Designing a nanobody against a bacterial DUF86 protein

The surface this nanobody covers is a mostly helical patch on a bacterial DUF86 domain-containing protein. Two separate stretches of the chain form it, mixing acidic side chains with threonines and aromatic rings.

Target sequence: MSETHNEARYCRRHIQDMIDYCQKVLSNTEGLDHEAFSTDTLVYDATLRNLELIGEAAIHIPGDLRDAHPEIYWRRFIATRNRLVHGYWGIDDDVIWDVIRTDVPRLLPELRNLLNEVNKESG

Starting nanobody: QVQLQESGGGLVQPGGSLRLSCAASGFPLSFLTLRWYRQAPGEEREFVAFISSSRGRTNYADSVKGRFTISRDNGKNTLYLQMNSLKPEDTAVYFCVAFRFGRAFSWGQGTQVTVSS

Folding the sequences together gives this model.
């Protein structure tokens, strides 16, 4: 009983964290083209950190829940985090830009739908 | 260490063309985002052209758009700037620059382009 309650609360926290980090990526890169992004050290560093945190939070969501929601590209964001954790030399600037422009905007509404579903189930 | 060396500058008449080269040693250019900058005497350095790392996306300053073309030959580890329809206002020292992770990684020494009749 209390363990199941704690698991649901833990899961909602990580989904909300992913939402929050997605919002930071989008707000920090708003209005930038690729050229401007590639030369802005502060925005670049903040973006890499937030992308790492998105993937880290995704790892902590239970595997059964991730498997039940294949519309969310869990593996793509976990793979991005793994590249970032293993060092700068494995990071391709074009890949990071594509994650910002395509993958994060797609992920955000899907996470909001998932959080809503988890909240209804709990209560 | 990555070294960048520009060449191909010179004196050219208005309407003429030049091709600048930027040869790299010590690191593959294919992993870097690359830019050309230029600086006229007494002026601030200005952006000219950009090419991205793996996908080769390009961008240009408005003042050169349609006249200049940035390109890269990974086999020769060399960046190029084809400059057509040159104008006196294109007179400057041209620099190639490699960027990674939002930071300038290496600068070339520069090559002089002079456009005058």
């Amino acid at each position: 009983m209390s363990e199941t309650h704690n698991e649901a609360r833990y899961c909602r926290r990580h989904i909300q964290d992913m939402i929050d980090y997605c919002q930071k990526v989008l707000s920090n890169t708003e209005g930038l083209d690729h050229e401007a992004f590639s030369t802005d050290t502060l925005v670049y560093d903040a973006t890499l950190r937030n992308l790492e945190l998105i993937g880290e939070a995704a790892i902590h969501i239970p595997g059964d829940l991730r498997d039940a929601h294949p519309e969310i590209y869990w593996r793509r964001f976990i793979a991005t985090r793994n590249r970032l954790v293993h060092g700068y030399w494995g990071i391709d600037d074009d890949v990071i830009w594509d994650v910002i422009r395509t993958d994060v905007p797609r992920l955000l509404p899907e996470l909001r739908n998932l959080l809503n579903e988890v909240n209804k189930e709990s209560g | 260490q990555v070294q960048l060396q520009e060449s191909g500058g010179g004196l050219v008449q208005p309407g003429g063309s030049l091709r600048l080269s930027c040869a790299a040693s010590g690191f593959p250019l294919s992993f870097l985002t690359l830019r050309w900058y230029r600086q006229a005497p007494g002026e601030e350095r200005e952006f000219v052209a950009f090419i991205s790392s793996s996908r080769g996306r390009t961008n240009y300053a408005d003042s050169v758009k349609g006249r200049f073309t940035i390109s890269r030959d990974n086999g020769k580890n060399t960046l190029y700037l084809q400059m057509n329809s040159l104008k006196p206002e294109d007179t400057a020292v041209y620099f190639c620059v490699a960027f990674r992770f939002g930071r300038a990684f290496s600068w070339g020494q520069g090559t002089q382009v002079t456009v005058s009749s």

All structures and outcomes here are computed by modelling the interface, and none has been confirmed by experiment. Numbering is sequential along each chain and follows no antibody scheme. Each round mutates the running best, initially the starting nanobody, in its binding loops CDR1, CDR2 or CDR3.

1. Q: What does tyrosine in place of Arg55, in CDR2, do?

A: It is predicted to weaken binding. Arg55 rests against target Asp94, hydrogen-bonds to it through the backbone, and forms a salt bridge with target Asp98. Neutral tyrosine cannot keep that bridge, which may contribute, though the variant has no reliable pose to inspect.

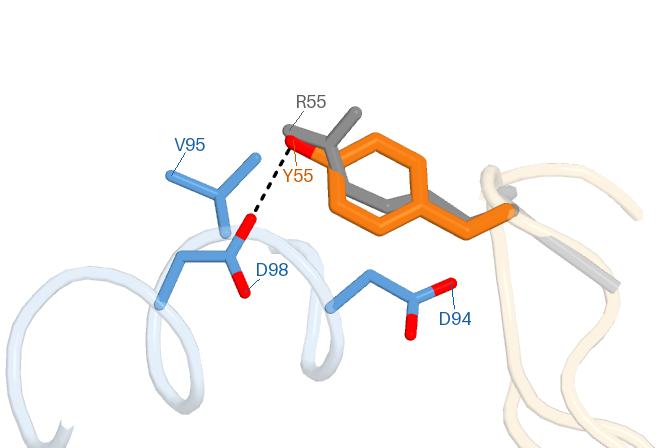
Tyrosine (orange) in place of Arg55 (gray), with target Asp94, Val95 and Asp98 in blue. These views use one predicted model apiece and draw its polar contacts as dashes; a bond that most other predictions lack is treated as absent in the text.

2. Q: How does phenylalanine in place of Arg55 fare?

A: It is expected to reduce affinity sharply. Phenylalanine also gives up the charge and lacks even tyrosine's hydroxyl, plausibly a poor trade beside aspartates in this version of the nanobody. Its placement is uncertain, and the starting design stays.

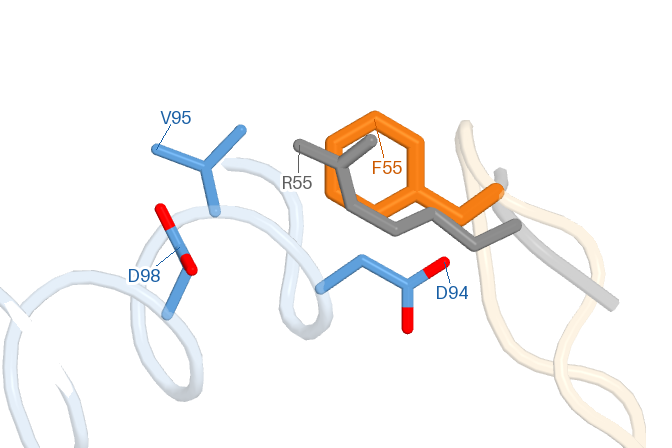
Phenylalanine in place of Arg55, near target Asp94, Val95 and Asp98.

3. Q: What about prolines in place of Arg57 in CDR2 and Gly102 in CDR3?

A: The pair is predicted to be very damaging. Arg57 forms salt bridges with target Asp94 and Asp98, while the Gly102 backbone hydrogen-bonds to target Thr41. Proline is uncharged, rigid and lacks a backbone NH, so either mutation could explain why no dependable complex emerges.

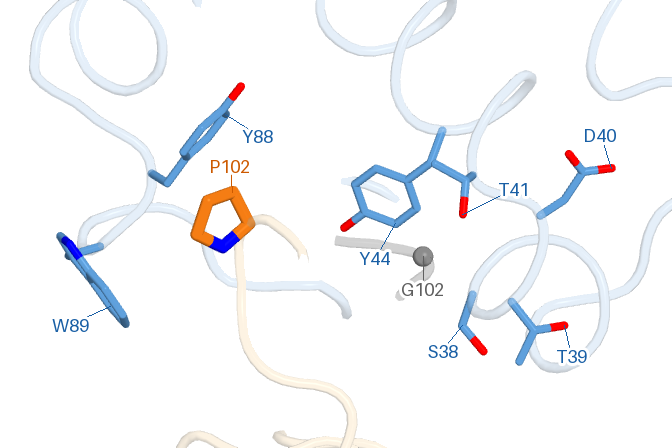
Proline in place of Gly102, laid onto the earlier pose near target Thr39, Thr41 and Tyr44.

4. Q: What follows from histidine in place of Ser52, in CDR2?

A: Binding is predicted to weaken greatly. The small serine hydrogen-bonds to target Asp94. A ring may not fit that space, although the modelled pose is too uncertain to show it.

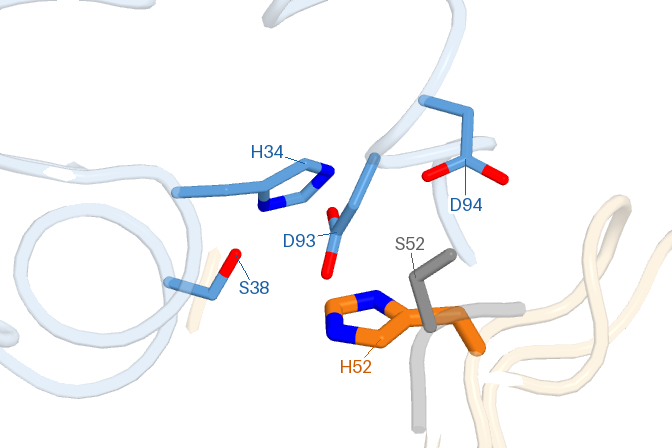
Histidine in place of Ser52, near target His34, Asp93 and Asp94.

5. Q: What happens with asparagine in place of Arg35 in CDR1, plus phenylalanine in place of Arg55?

A: Together they are expected to enhance affinity, and both join the running best. Arg35 had a salt bridge and a hydrogen bond to target Glu35 and lay against target Thr39, whereas Asn35 only grazes them. Phe55 keeps the contacts with target Asp94 but loses the bridge to Asp98. Binder Gly102 gains a bond to the backbone of target Thr41, and binder Phe27 leaves target Trp89.

Comparison with round 2 shows that Asn35 helps when Phe55 is present. The contacts, mostly losses, do not explain why.

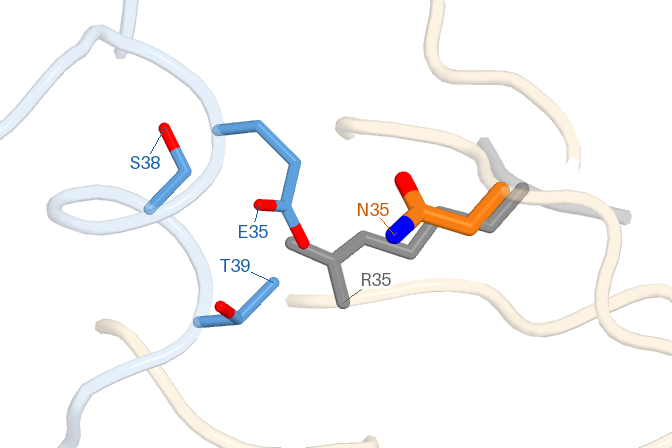
Asparagine in place of Arg35, near target Glu35, Ser38 and Thr39.

6. Q: How do serines in place of Phe50 and Phe55, both in CDR2, affect the design?

A: They are predicted to be severely damaging, leaving no trustworthy pose. Phe50 lies against target His34 and Glu35, and Phe55 against target Asp94. Serine is probably too small to replace that packing, though the two losses cannot be separated.

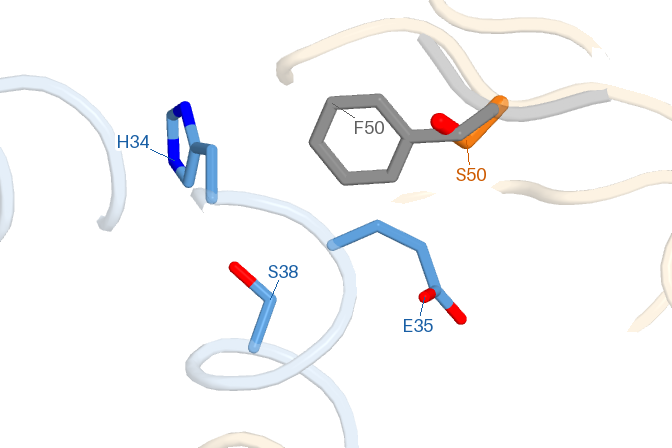
Serine in place of Phe50, laid onto the earlier pose near target His34, Glu35 and Ser38.

7. Q: What does aspartate in place of Ser52 do?

A: It is expected to reduce affinity greatly. A hydroxyl bonded to target Asp94 becomes a negative charge, so repulsion is a likely cause, although the variant cannot be placed with confidence.

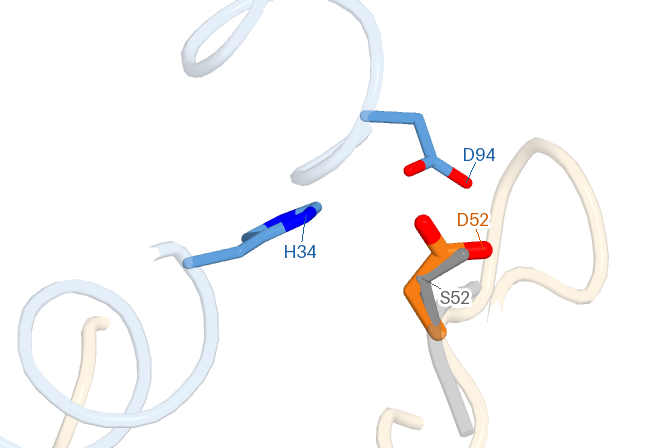
Aspartate in place of Ser52, laid onto the earlier pose near target His34 and Asp94.

8. Q: What comes of asparagine in place of Ser53 and arginine in place of Gly56, in CDR2?

A: Predicted binding weakens sharply, with no settled pose. Ser53 hydrogen-bonds to target Asp92 and Asp94, while Gly56 hardly reaches the latter. Larger residues may distort this turn, even when one brings a charge complementary to the surface.

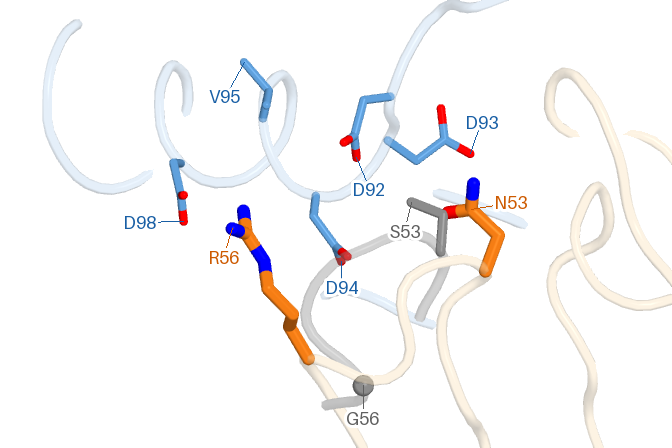
Asparagine in place of Ser53 and arginine in place of Gly56, near target Asp92, Asp94 and Asp98.

9. Q: And leucine in place of Arg57?

A: This mutation is predicted to be highly damaging. No reliable complex results, but leucine cannot form arginine's salt bridges with target Asp94 and Asp98, which suggests that a long, positive side chain matters here.

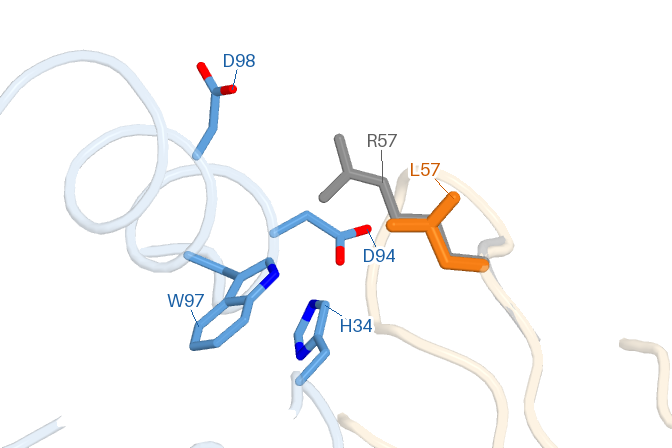
Leucine in place of Arg57, near target Asp94, Trp97 and Asp98.

10. Q: How does the design respond to tyrosine in place of Arg57, with valine in place of Phe99 in CDR3?

A: Affinity is expected to fall steeply, and the pose becomes uncertain. Tyrosine removes the same salt bridges, and valine shrinks a side chain that rests on target Thr39. Round 9 suggests the lost arginine could suffice, so valine's share is unknown.

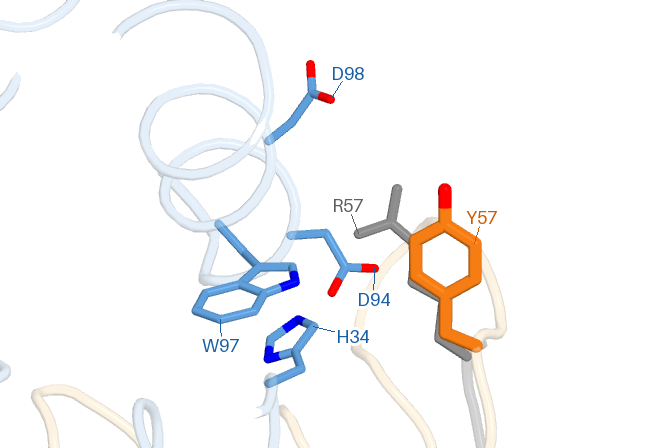
Tyrosine in place of Arg57, near target His34, Asp94 and Asp98.

11. Q: What about histidine in place of Leu34 in CDR1 and glycine in place of Phe101 in CDR3?

A: The pair is predicted to strengthen binding greatly, and both are carried forward. Phe101 packed against target Ile91, whereas the Gly101 backbone hydrogen-bonds to target Asp93. Binder Arg100 now lies against target Tyr88 and bonds to its backbone, and binder Asn35 bonds to target Glu35. Binder Ser53 loses its bond to the backbone of target Asp94.

Glycine may let CDR3 settle closer. Binder residue 34 has no lasting target contact before or after, but could contribute indirectly.

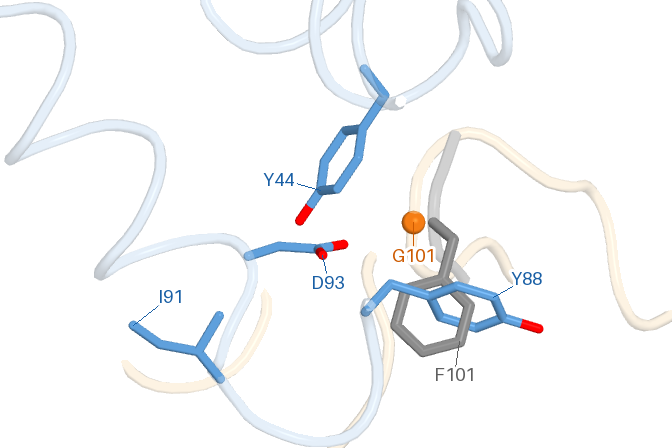
Glycine in place of Phe101, near target Tyr44, Tyr88, Ile91 and Asp93.

12. Q: What do alanines in place of Ser53 and Gly101 do?

A: They are expected to reduce affinity. Ala53 keeps its backbone bond to target Asp94 but has no hydroxyl for Asp92. Ala101 trades the bond to target Asp93 for packing against Tyr44, and binder Thr33 and Arg100 also lose polar contacts with that aspartate. The added packing apparently does not repay these losses.

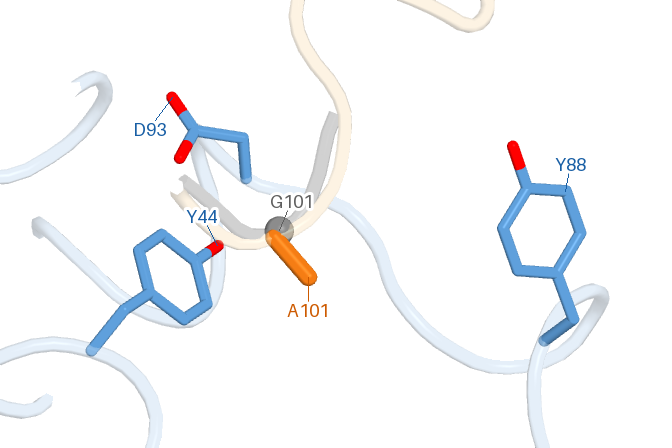
Alanine in place of Gly101, near target Tyr44, Tyr88 and Asp93.

13. Q: What results from tyrosine in place of Arg57 and phenylalanine in place of Gly101?

A: The combination is predicted to be very damaging. Tyr57 gives up the salt bridges and merely brushes target His34. Phe101 nestles against target Tyr44, Tyr88 and Ile91, but the backbone bond to target Asp93 goes, as does binder Arg100's salt bridge to it. Either mutation, or both, could be responsible.

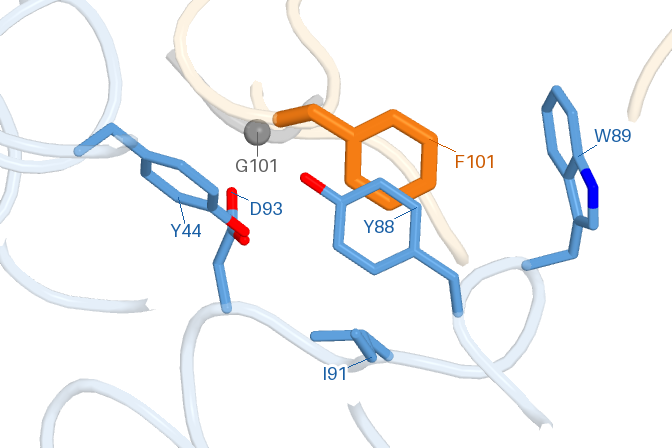
Phenylalanine in place of Gly101, near target Tyr44, Tyr88, Ile91 and Asp93.

14. Q: How do isoleucine in place of Asn59, in CDR2, and alanine in place of Gly102 fare?

A: They are predicted to weaken binding severely, and no convincing pose appears. Isoleucine cannot keep asparagine's hydrogen bond to target Asp33, and an added methyl may crowd the spot where the Gly102 backbone bonds to target Thr41.

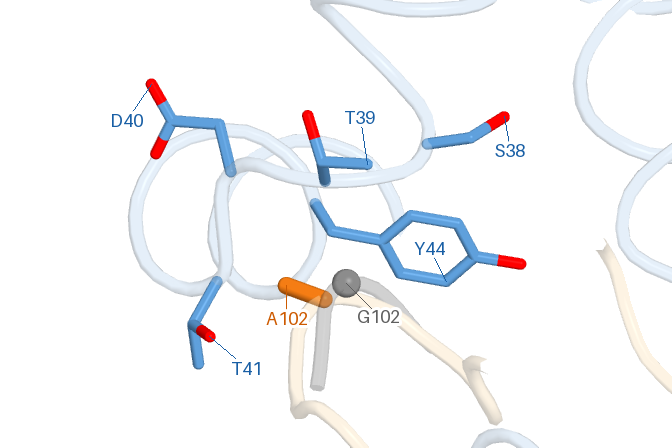
Alanine in place of Gly102, laid onto the earlier pose near target Thr39, Asp40 and Thr41.

15. Q: What happens with glutamine in place of Phe99 and tyrosine in place of Arg103, in CDR3?

A: A large reduction in affinity is expected. Gln99 scarcely reaches target Thr39, where the ring had packed. Arg103 lay against target Thr41 and Tyr88 and formed a salt bridge with Asp45, whereas Tyr103 only skims Thr41. Binder Thr33, Asn35 and Arg100 lose hydrogen bonds too, suggesting a wider loosening.

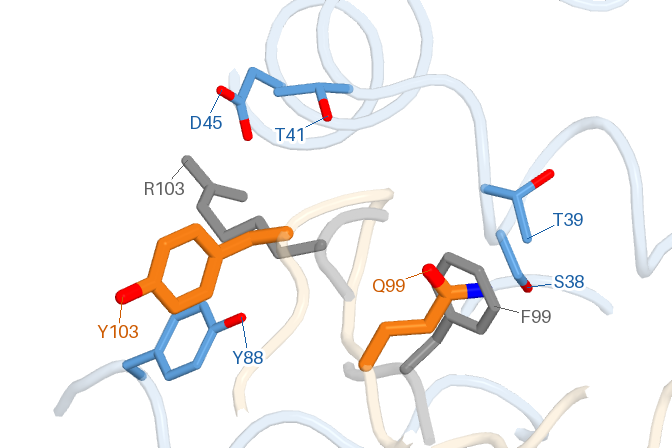
Tyrosine in place of Arg103 and glutamine in place of Phe99, near target Thr39, Thr41 and Asp45.

16. Q: What does leucine in place of Phe105, in CDR3, do?

A: It is predicted to be advantageous and enters the running best. Phenylalanine touched target Tyr88 and Trp89, and the smaller, still hydrophobic leucine keeps only Trp89. Binder Arg100 also loses its salt bridge to target Asp93, so the contacts leave this gain unexplained.

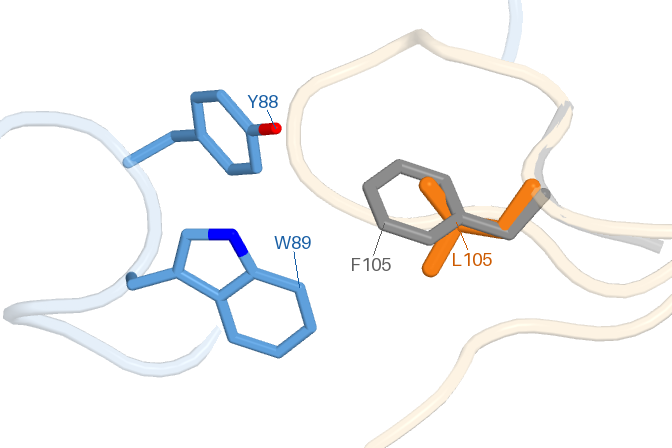
Leucine in place of Phe105, near target Tyr88 and Trp89.

17. Q: What about lysine in place of Asn35 and asparagine in place of Phe55?

A: Binding is predicted to weaken greatly, and the pose is unresolved. Asn35 hydrogen-bonds to target Glu35, and Phe55 leans on target Asp94. Lysine may be too long despite its suitable charge, or the ring may be missed.

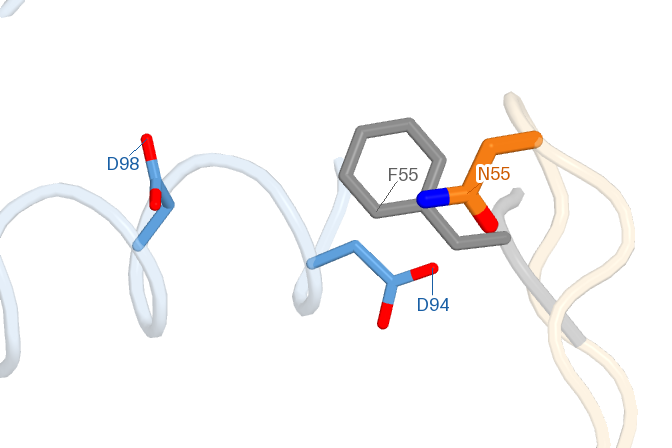
Asparagine in place of Phe55, near target Asp94 and Asp98.

The best design overall comes from round 16. It carries Asn35 and Phe55, His34 and Gly101, and Leu105, and is predicted to bind far more strongly than the start, through a confidently modelled interface.

Final nanobody: QVQLQESGGGLVQPGGSLRLSCAASGFPLSFLTHNWYRQAPGEEREFVAFISSSFGRTNYADSVKGRFTISRDNGKNTLYLQMNSLKPEDTAVYFCVAFRGGRALSWGQGTQVTVSS

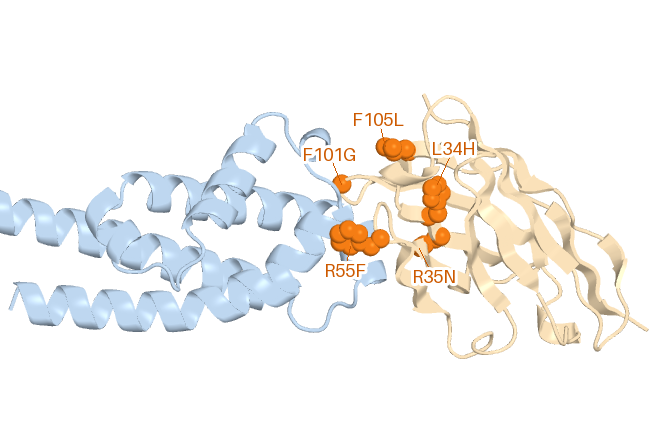
The final complex, with the target pale blue, the binder pale orange and the mutated side chains as orange spheres.

What does this target want from a binder? The predictions favor a CDR2 that meets target Asp92 and Asp94 with small hydrogen-bonding serines at 52 to 54, and target Asp98 with arginine at 57. Phe50 against target His34 and Glu35, and Asn59 beside target Asp33, also appear worth keeping, though each is changed only within a pair. In CDR1, Thr33 bonds to target Asp93, and the short, polar Asn35 is favored in combination with Phe55.

In CDR3, the predictions favor glycines at 101 and 102, whose backbones reach target Asp93 and Thr41, Phe99 against target Thr39, and Arg103 paired with target Asp45. This evidence also comes from paired mutations, with His34 accompanying Gly101. Arg100 bonds to the target backbone around Trp89, and leucine at 105 packs against that tryptophan.

The predictions argue against bulk or negative charge at 52, uncharged residues at 57, and probably larger side chains at 53, 101 and 102. Positive charge alone is no guide on this acidic surface, and a mutation disfavored by itself, like Phe55, can still belong to a favored combination.